Interviewer: How does a minibinder hold on to a helical surface where greasy side chains lie right beside charged ones? That is the problem posed by this site on shikimate kinase from Eubacteriales.

The target sequence is: MNIADSIIKNKLKNVYFIWGSGKTTIANSLSKKYGFYVYSTDESRNRQIKLANPVDQPYMCRNFEKEYGVKSFWELPKEVIAEREVHFVAEMTPMMVAELIQLSSLHNVIICEGDIDYSAIAPVATNAVHLCNQSTSFDWFNRPDHENIRDTVAGRTDLNDEEKQRVIEHAYECVTPAESNIPDWVTELGIKNIIWNNHTSIDTTAFEVAEYFGFTK

The starting binder is: FFFFFFFDDDDDDDDDDDFYNEKYIKFLTMLSKYLRFYLSNNGFSDPDTPELEELIEEIEKLI

Folding the sequences together gives this model.
Amino acid sequence: MNIADSIIKNKLKNVYFIWGSGKTTIANSLSKKYGFYVYSTDESRNRQIKLANPVDQPYMCRNFEKEYGVKSFWELPKEVIAEREVHFVAEMTPMMVAELIQLSSLHNVIICEGDIDYSAIAPVATNAVHLCNQSTSFDWFNRPDHENIRDTVAGRTDLNDEEKQRVIEHAYECVTPAESNIPDWVTELGIKNIIWNNHTSIDTTAFEVAEYFGFTK
Amino acid sequence: FFFFFFFDDDDDDDDDDDFYNEKYIKFLTMLSKYLRFYLSNNGFSDPDTPELEELIEEIEKLI
Repeated sequence: MNIADSIIKNKLKNVYFIWGSGKTTIANSLSKKYGFYVYSTDESRNRQIKLANPVDQPYMCRNFEKEYGVKSFWELPKEVIAEREVHFVAEMTPMMVAELIQLSSLHNVIICEGDIDYSAIAPVATNAVHLCNQSTSFDWFNRPDHENIRDTVAGRTDLNDEEKQRVIEHAYECVTPAESNIPDWVTELGIKNIIWNNHTSIDTTAFEVAEYFGFTK
Repeated sequence: FFFFFFFDDDDDDDDDDDFYNEKYIKFLTMLSKYLRFYLSNNGFSDPDTPELEELIEEIEKLI
């Protein structure tokens, strides 16, 4: 391991990464119980977009909706959404890690929840847990963290109710595989910190995560 | 990228780490640019500034 890797790994030693299904809920539960700082990658996205430039972050700066002649992100073709999100997250990851490196000296424990290119940072991200969901229950449709998808079309006077429903169903089809499967690269990298979150008990799942990270000693 | 590294027969190919390192080197390259941006624009009063400068220098040796 080279000197750069050692410095990054040391700066991130108090950063605990939670990704996958239910990540925000579990991170907030841990924060409430232990008083940990929560770094939200969704909130970070809003800051980093303002700093992006088309040379270094072309996908973050590109206006896909205009190129495809649609009014919202969730009306883009599924394969376009997937390609955009992969590249967008990869471009944003160095920006987020730079913030985390700076925050690491200000907090005893940081919970980083959400989308970051874990395949890129695996060499230096020691504390990570992937939350996997085997359930295909209808509860997925009504989860609170998906209300913003439903709200995206609520004010569209150009869409009838069937068209609005198709946009919502399309959006859910775009996100469901990412939550329901262990990505092949997780398995191929030998990452063994997988916790099954079938959304049956926040307290049970949060305890399992806390136990994995050693907070329950 | 990850299929190329993991499916090409791990120890018989001297290039395995190069493909894995390419994605990581791209990440390091952009990390160093962003750390320089923060140091230049925020004027870090952070006691970690010397370590961050060392990190940038060490990354630049790799890229």

Designer: The binder offers two helices. On the first, F27 and L31 cover a nonpolar patch that includes the target's I8, P94, V97 and I121. On the second, L55 rests against the target's A4, I7 and I8. Around them, binder K23, K33 and D48 form salt bridges with target D117, D56 and K11, respectively. All the structures and outcomes here are computed, and none is measured.

Interviewer: Would L to M at position 28, M to R at position 30 and Y to H at position 38 together be a predicted gain or loss for binding?

Designer: A loss. Binder M28 sits more closely against target I8, but R30 keeps only target P94, where methionine also touched D56. Binder H38 just grazes target A98, giving up tyrosine's packing and hydrogen bond with E99. The binder also shifts, and its L31 leaves target I101. The smaller ring may cost useful coverage, but no mutation is isolated.

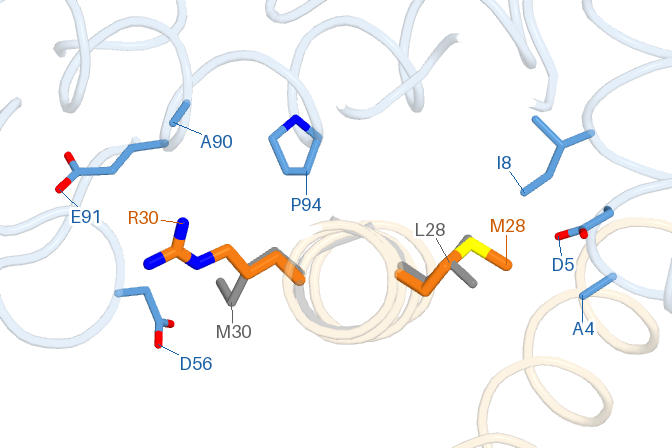
M to R at position 30 and L to M at position 28 near target I8, D56 and P94, with old side chains gray, new ones orange and target residues blue. Only one of the repeated predictions is pictured each time, with dashes for its possible hydrogen bonds; only those that persist from model to model count as bonds in the text.

Interviewer: Does I to N at position 59 represent a predicted improvement in binding?

Designer: No, a large regression. Either side chain, on the binder's second helix, only brushes target A4, so direct contacts don't explain it. The pose moves, and I suspect that isoleucine supports the binder's own fold. Asparagine is polar and a poor helix former.

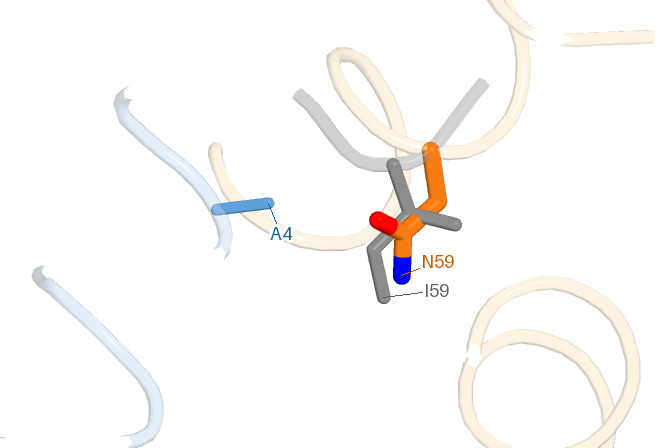
I to N at position 59, beside target A4.

Interviewer: Tell me what F to Y at position 4 does to predicted affinity.

Designer: It leaves it about unchanged. In the binder's N-terminal tail, F4 has no stable partner, and tyrosine merely skims target V86. Binder Y20 picks up hydrogen bonds to target N2 and D5, without evident benefit. The starting design remains the current lead.

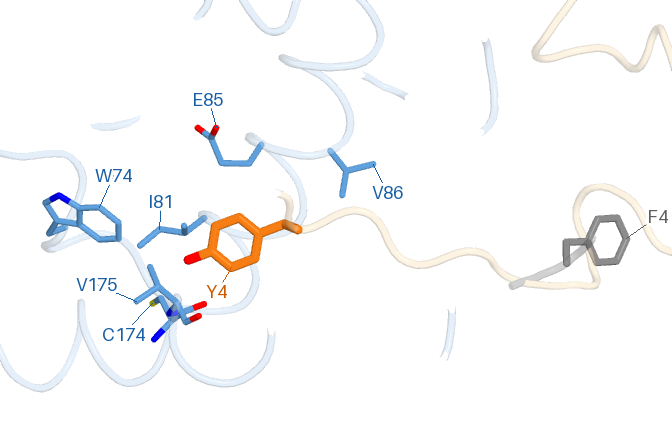
F to Y at position 4 near target E85 and V86, with the old binder overlaid on the new pose.

Interviewer: So if I introduce D to L at position 8, Y to E at position 34 and G to L at position 43, does predicted binding go down?

Designer: No, it goes up, and this mutant becomes the current lead. Binder position 8 has no lasting contact either way. On the first helix, Y34 hydrogen-bonds to target Q48 and lies against L51, M95 and A98, whereas E34 rests on P94 and M95. In the loop between the binder's helices, L43 gains a backbone hydrogen bond to target Q102. As the pose shifts, binder E51 settles against target K11, while binder L31 and F37 lose target I101 and L51, respectively. Replacing flexible glycine may steady the loop, but the credit belongs to the set.

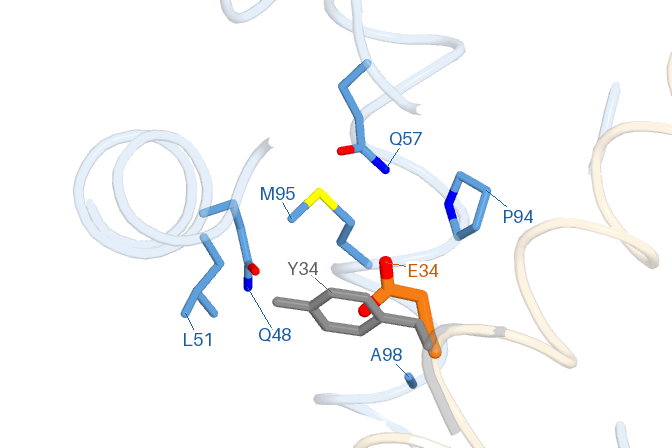
Y to E at position 34, among target Q48, L51, P94, M95 and A98.

Interviewer: Would Y to R at position 20, Y to R at position 38 and E to W at position 51 be a computed gain or loss?

Designer: Neither one. Binder R20 drops tyrosine's hydrogen bonds to target N2 and D5. Binder R38 trades ring packing for a salt bridge with target E99 and a hydrogen bond to Q48. Binder W51 lies against target K11 and I101 but cannot make glutamate's salt bridge with K11. The binder's loop also loses its bond to target Q102. Gains and losses may simply cancel.

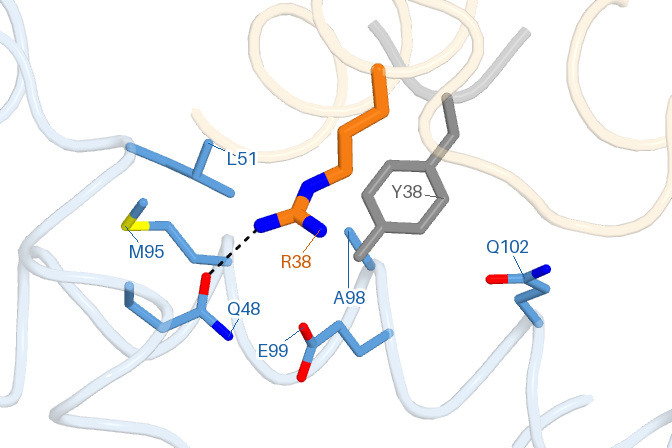
Y to R at position 38, with target Q48, A98, E99 and Q102.

Interviewer: Does F to R at position 5 improve predicted binding?

Designer: No; it is neither better nor worse. Binder F5 only grazes target E188, and arginine finds no consistent partner despite a change of pose. This tail position probably contributes little.

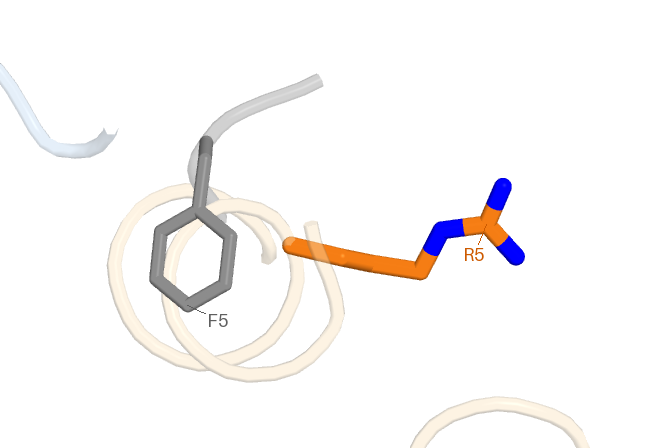
F to R at position 5, with the old binder overlaid on the new pose and no target residue close enough to show.

Interviewer: Tell me what L to M at position 35 does to modelled affinity.

Designer: It lowers it. Leucine, on the binder's first helix, sits on target A98. Methionine reaches I101 instead, as does binder L31. Meanwhile binder Y38 loses its packing on target E99, binder F44 on target I101, and binder E51 on target K11. Both side chains are hydrophobic, so I infer that shape matters: the longer, more flexible one seems to unsettle its neighbours.

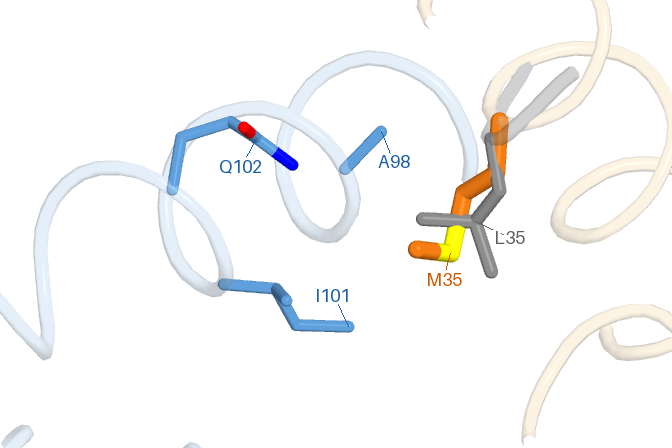
L to M at position 35, near target A98, I101 and Q102.

Interviewer: If I introduce F to M at position 1, D to W at position 18 and Y to H at position 20, does predicted binding drop?

Designer: No, it holds steady. All lie ahead of the binder's first helix, and none of the new side chains keeps a target contact. Binder F1 has none to lose, and D18 only brushes target M1. Binder Y20's hydrogen bonds to target N2 and D5 disappear, again suggesting that they are dispensable.

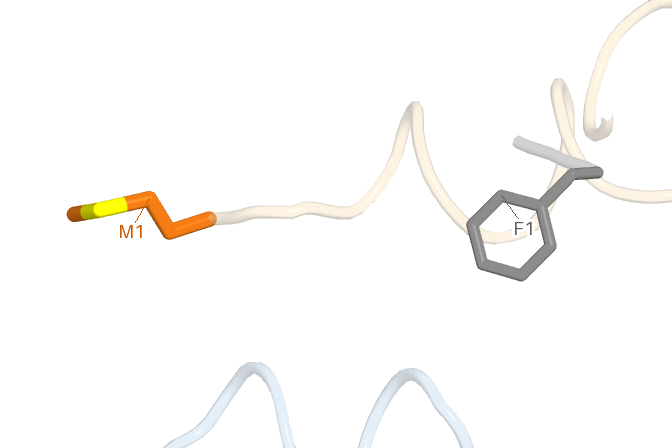
F to M at position 1, with the old binder overlaid on the new pose and no target residue within drawing range.

Interviewer: Would F to I at position 27, L to A at position 31 and E to Q at position 54 be a predicted gain or loss?

Designer: A large loss, with no reliable placement of the binder, so I can't describe new contacts. In the current lead, binder F27 covers target T93, P94, V97 and I121, binder L31 covers I8, V97 and A98, and binder E54 touches I7. Shrinking both central hydrophobic side chains plausibly hollows out the interface, though their effects can't be separated from the glutamine's.

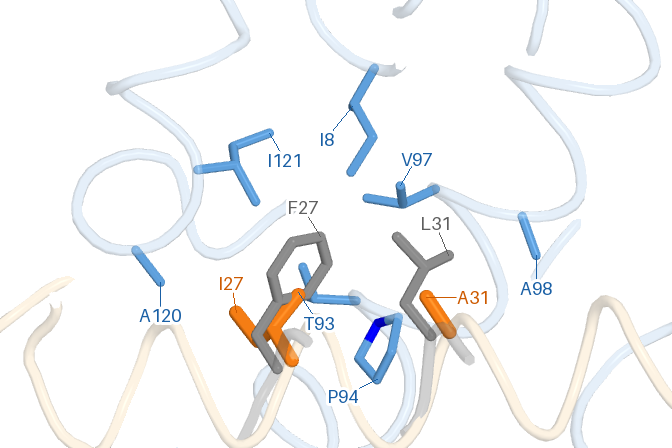
F to I at position 27 and L to A at position 31, with target I8, P94, V97 and I121.

Interviewer: Is K to R at position 23 an improvement in computed binding?

Designer: No, it comes out about even. Lysine, early in the binder's first helix, pairs with target D117, hydrogen-bonds to S119 and touches A120. In a shifted pose, arginine keeps only the S119 bond, while binder F7 meets target V86. This edge appears forgiving.

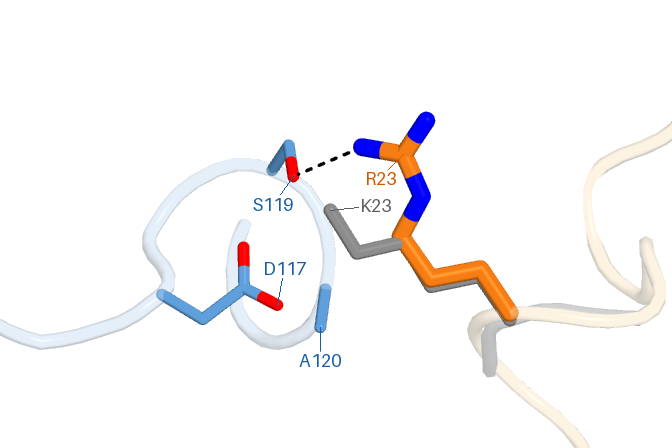
K to R at position 23, beside target D117, S119 and A120.

Interviewer: What does F to L at position 7 do to predicted affinity?

Designer: It leaves it much the same. Binder F7 has no dependable contact in the current lead. Leucine lands on target L189 as the pose moves, but that contact, outside the main site, brings no apparent reward.

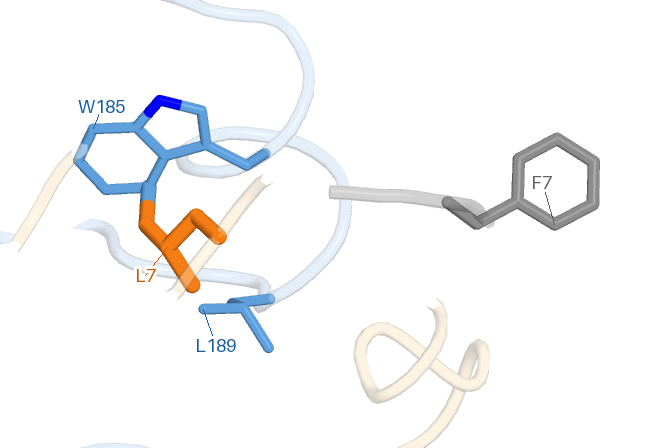
F to L at position 7 near target W185 and L189, with the old binder overlaid on the new pose.

Interviewer: So if I introduce E to L at position 51, does modelled binding go down?

Designer: No, it holds. On the binder's second helix, glutamate touches target I7 and forms a salt bridge with K11. Leucine keeps only I7, and binder F19 gains target P123. The bridge may be expendable because it is exposed to water, or because binder D48 also serves that lysine.

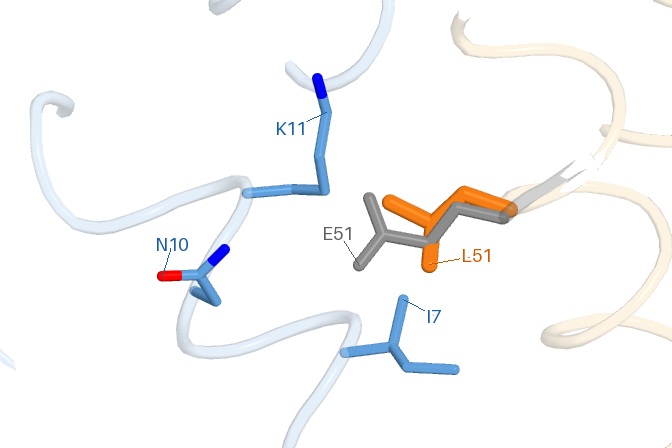
E to L at position 51, near target I7, N10 and K11.

Interviewer: Would P to E at position 47 be a predicted gain or loss?

Designer: A gain, and this mutant is now the current lead. Neither residue keeps a target contact, so contacts offer no explanation. Position 47 begins the binder's second helix, where a negative charge can suit the helix dipole. That might steady neighbouring D48, but this is only an inference.

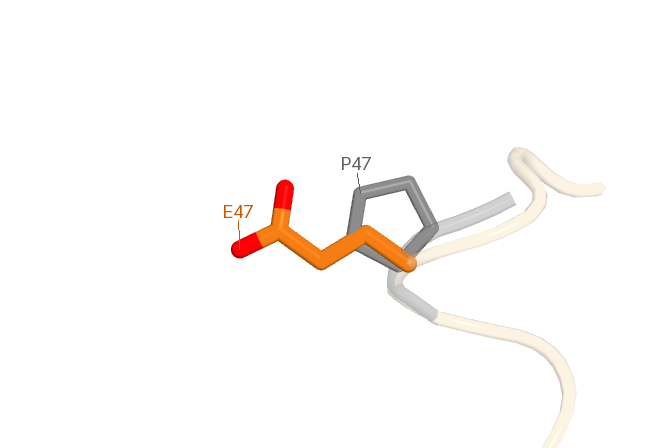
P to E at position 47, with no target residue near enough to draw.

Interviewer: Do F to Y at position 4, D to L at position 48 and L to Y at position 55 improve predicted binding?

Designer: No, they bring a large regression. Binder L48 still touches target K11 but forfeits aspartate's salt bridge to it and hydrogen bond to S105. Binder Y55 lies on target I7 and K11, abandoning leucine's seat against A4 and I8. Binder Y4 finds target G20, S21 and H130 as the pose moves. Since that tail mutation is neutral alone in the starting design, I suspect the lost polar bonds, the bulky ring at 55, or both.

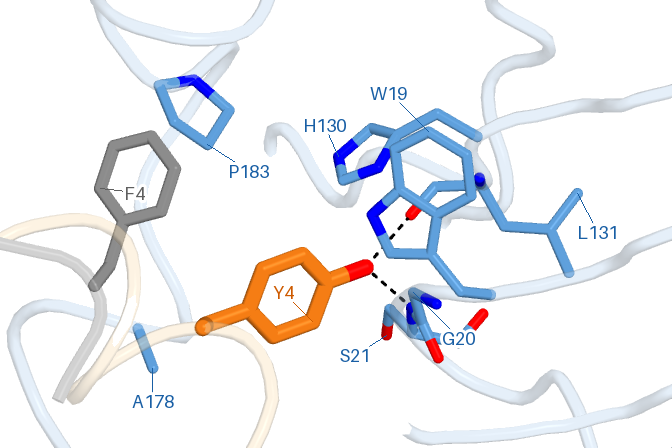
F to Y at position 4 near target G20, S21 and H130, with the old binder overlaid on the new pose.

Interviewer: Tell me what F to L at position 7, K to R at position 23 and L to I at position 52 do to computed affinity.

Designer: They leave it essentially unchanged. Binder L7 skims target A82 and V86. Binder R23 retains the bonds to target D117 and S119 but not the A120 contact. Binder I52, like leucine, only grazes target K11 and I101. These conservative swaps seem to preserve what matters.

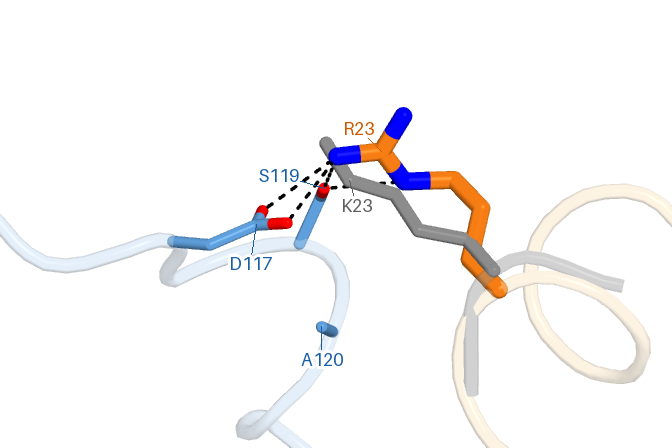
K to R at position 23, with target D117, S119 and A120.

Interviewer: And if I introduce only K to R at position 23 into the current lead, does predicted binding fall?

Designer: No, it stays level. Binder R23 loses target A120 but keeps the D117 salt bridge and S119 hydrogen bond. Either positive side chain appears adequate.

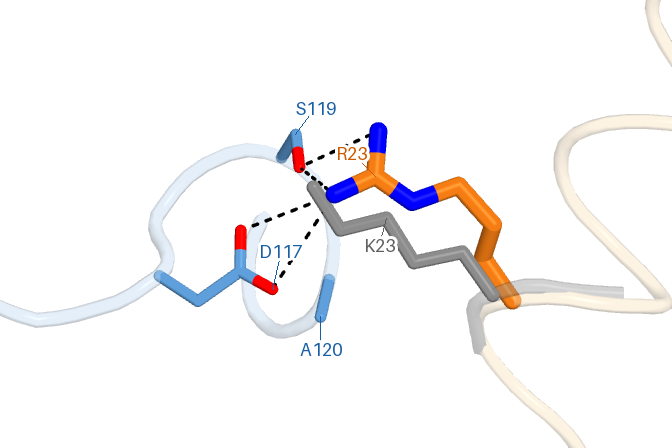
K to R at position 23, facing target D117, S119 and A120.

Interviewer: Would F to Y at position 4, alone in the current lead, be a predicted gain or loss?

Designer: Neither. Where phenylalanine has no stable partner, tyrosine now brushes target H130. Its changing neighbours from mutant to mutant suggest a tail with no fixed home.

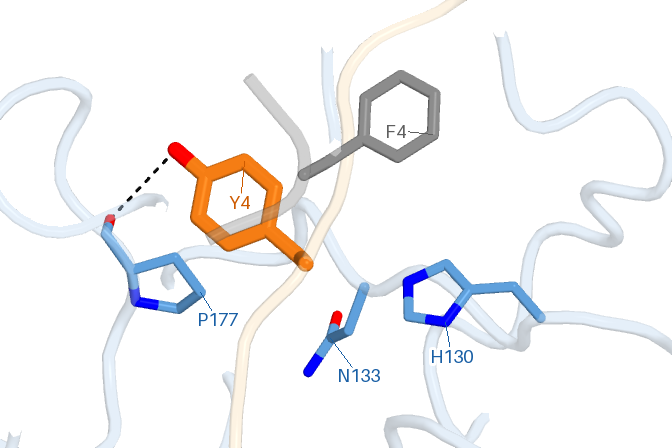
F to Y at position 4 near target H130, N133 and P177, with the old binder overlaid on the new pose.

Interviewer: Does F to R at position 5 improve the current lead's modelled binding?

Designer: No; it is neither better nor worse. Binder F5 lacks a regular contact, and arginine ends up near the target's own K23. Like charges repel, but a mobile tail can probably escape the penalty.

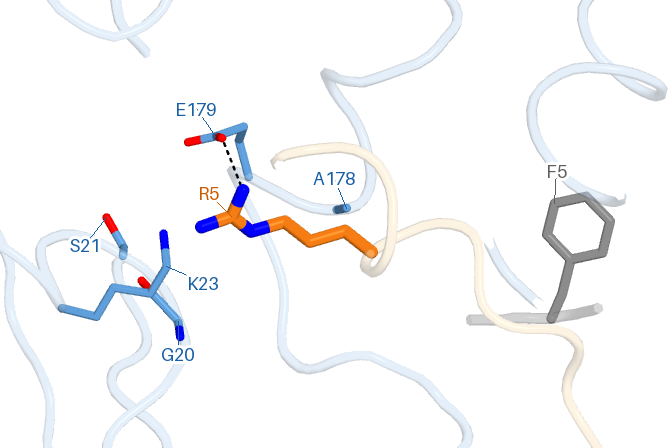
F to R at position 5 near target S21, K23 and E179, with the old binder overlaid on the new pose.

Interviewer: Which design is best overall?

Designer: The one carrying D to L at position 8, Y to E at position 34, G to L at position 43 and P to E at position 47. It is predicted to bind far better than the start, with a confidently modelled interface.

Its sequence is: FFFFFFFLDDDDDDDDDDFYNEKYIKFLTMLSKELRFYLSNNLFSDEDTPELEELIEEIEKLI

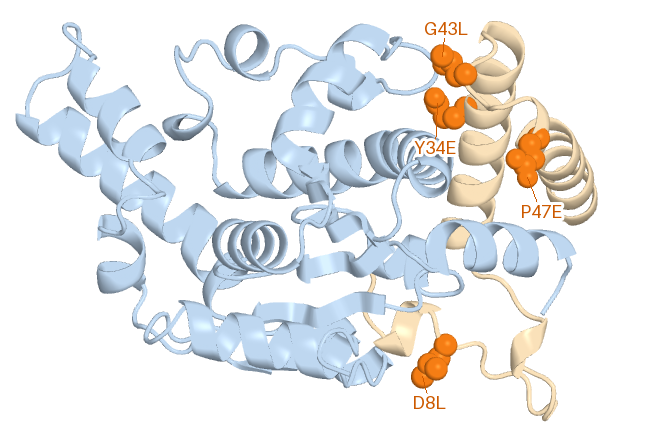
The final complex, with the target pale blue, the binder pale orange and side chains that differ from the start as orange spheres.

Interviewer: What does this target want from a binder?

Designer: The predictions favor a well-fitted hydrophobic centre: binder F27 and L31 over the patch around target V97, L35 on target A98, and L55 against target A4, I7 and I8. Binder Y24 and Y38 flank it with rings that pack near target D5 and E99, respectively.

At the rim, they favor lysine or arginine at binder 23, facing target D117, and keeping binder D48 opposite target K11 and S105, while binder 51 tolerates leucine. Binder E34 and L43 are favored as part of a set. Keep I59 and E47 too, although neither has much direct contact.

The predictions argue against methionine at 35 and asparagine at 59. On evidence from combined mutations, they also discourage shrinking 27 and 31, or pairing a nonpolar 48 with a bulky 55. Extra contacts from the binder's tail bring no predicted benefit.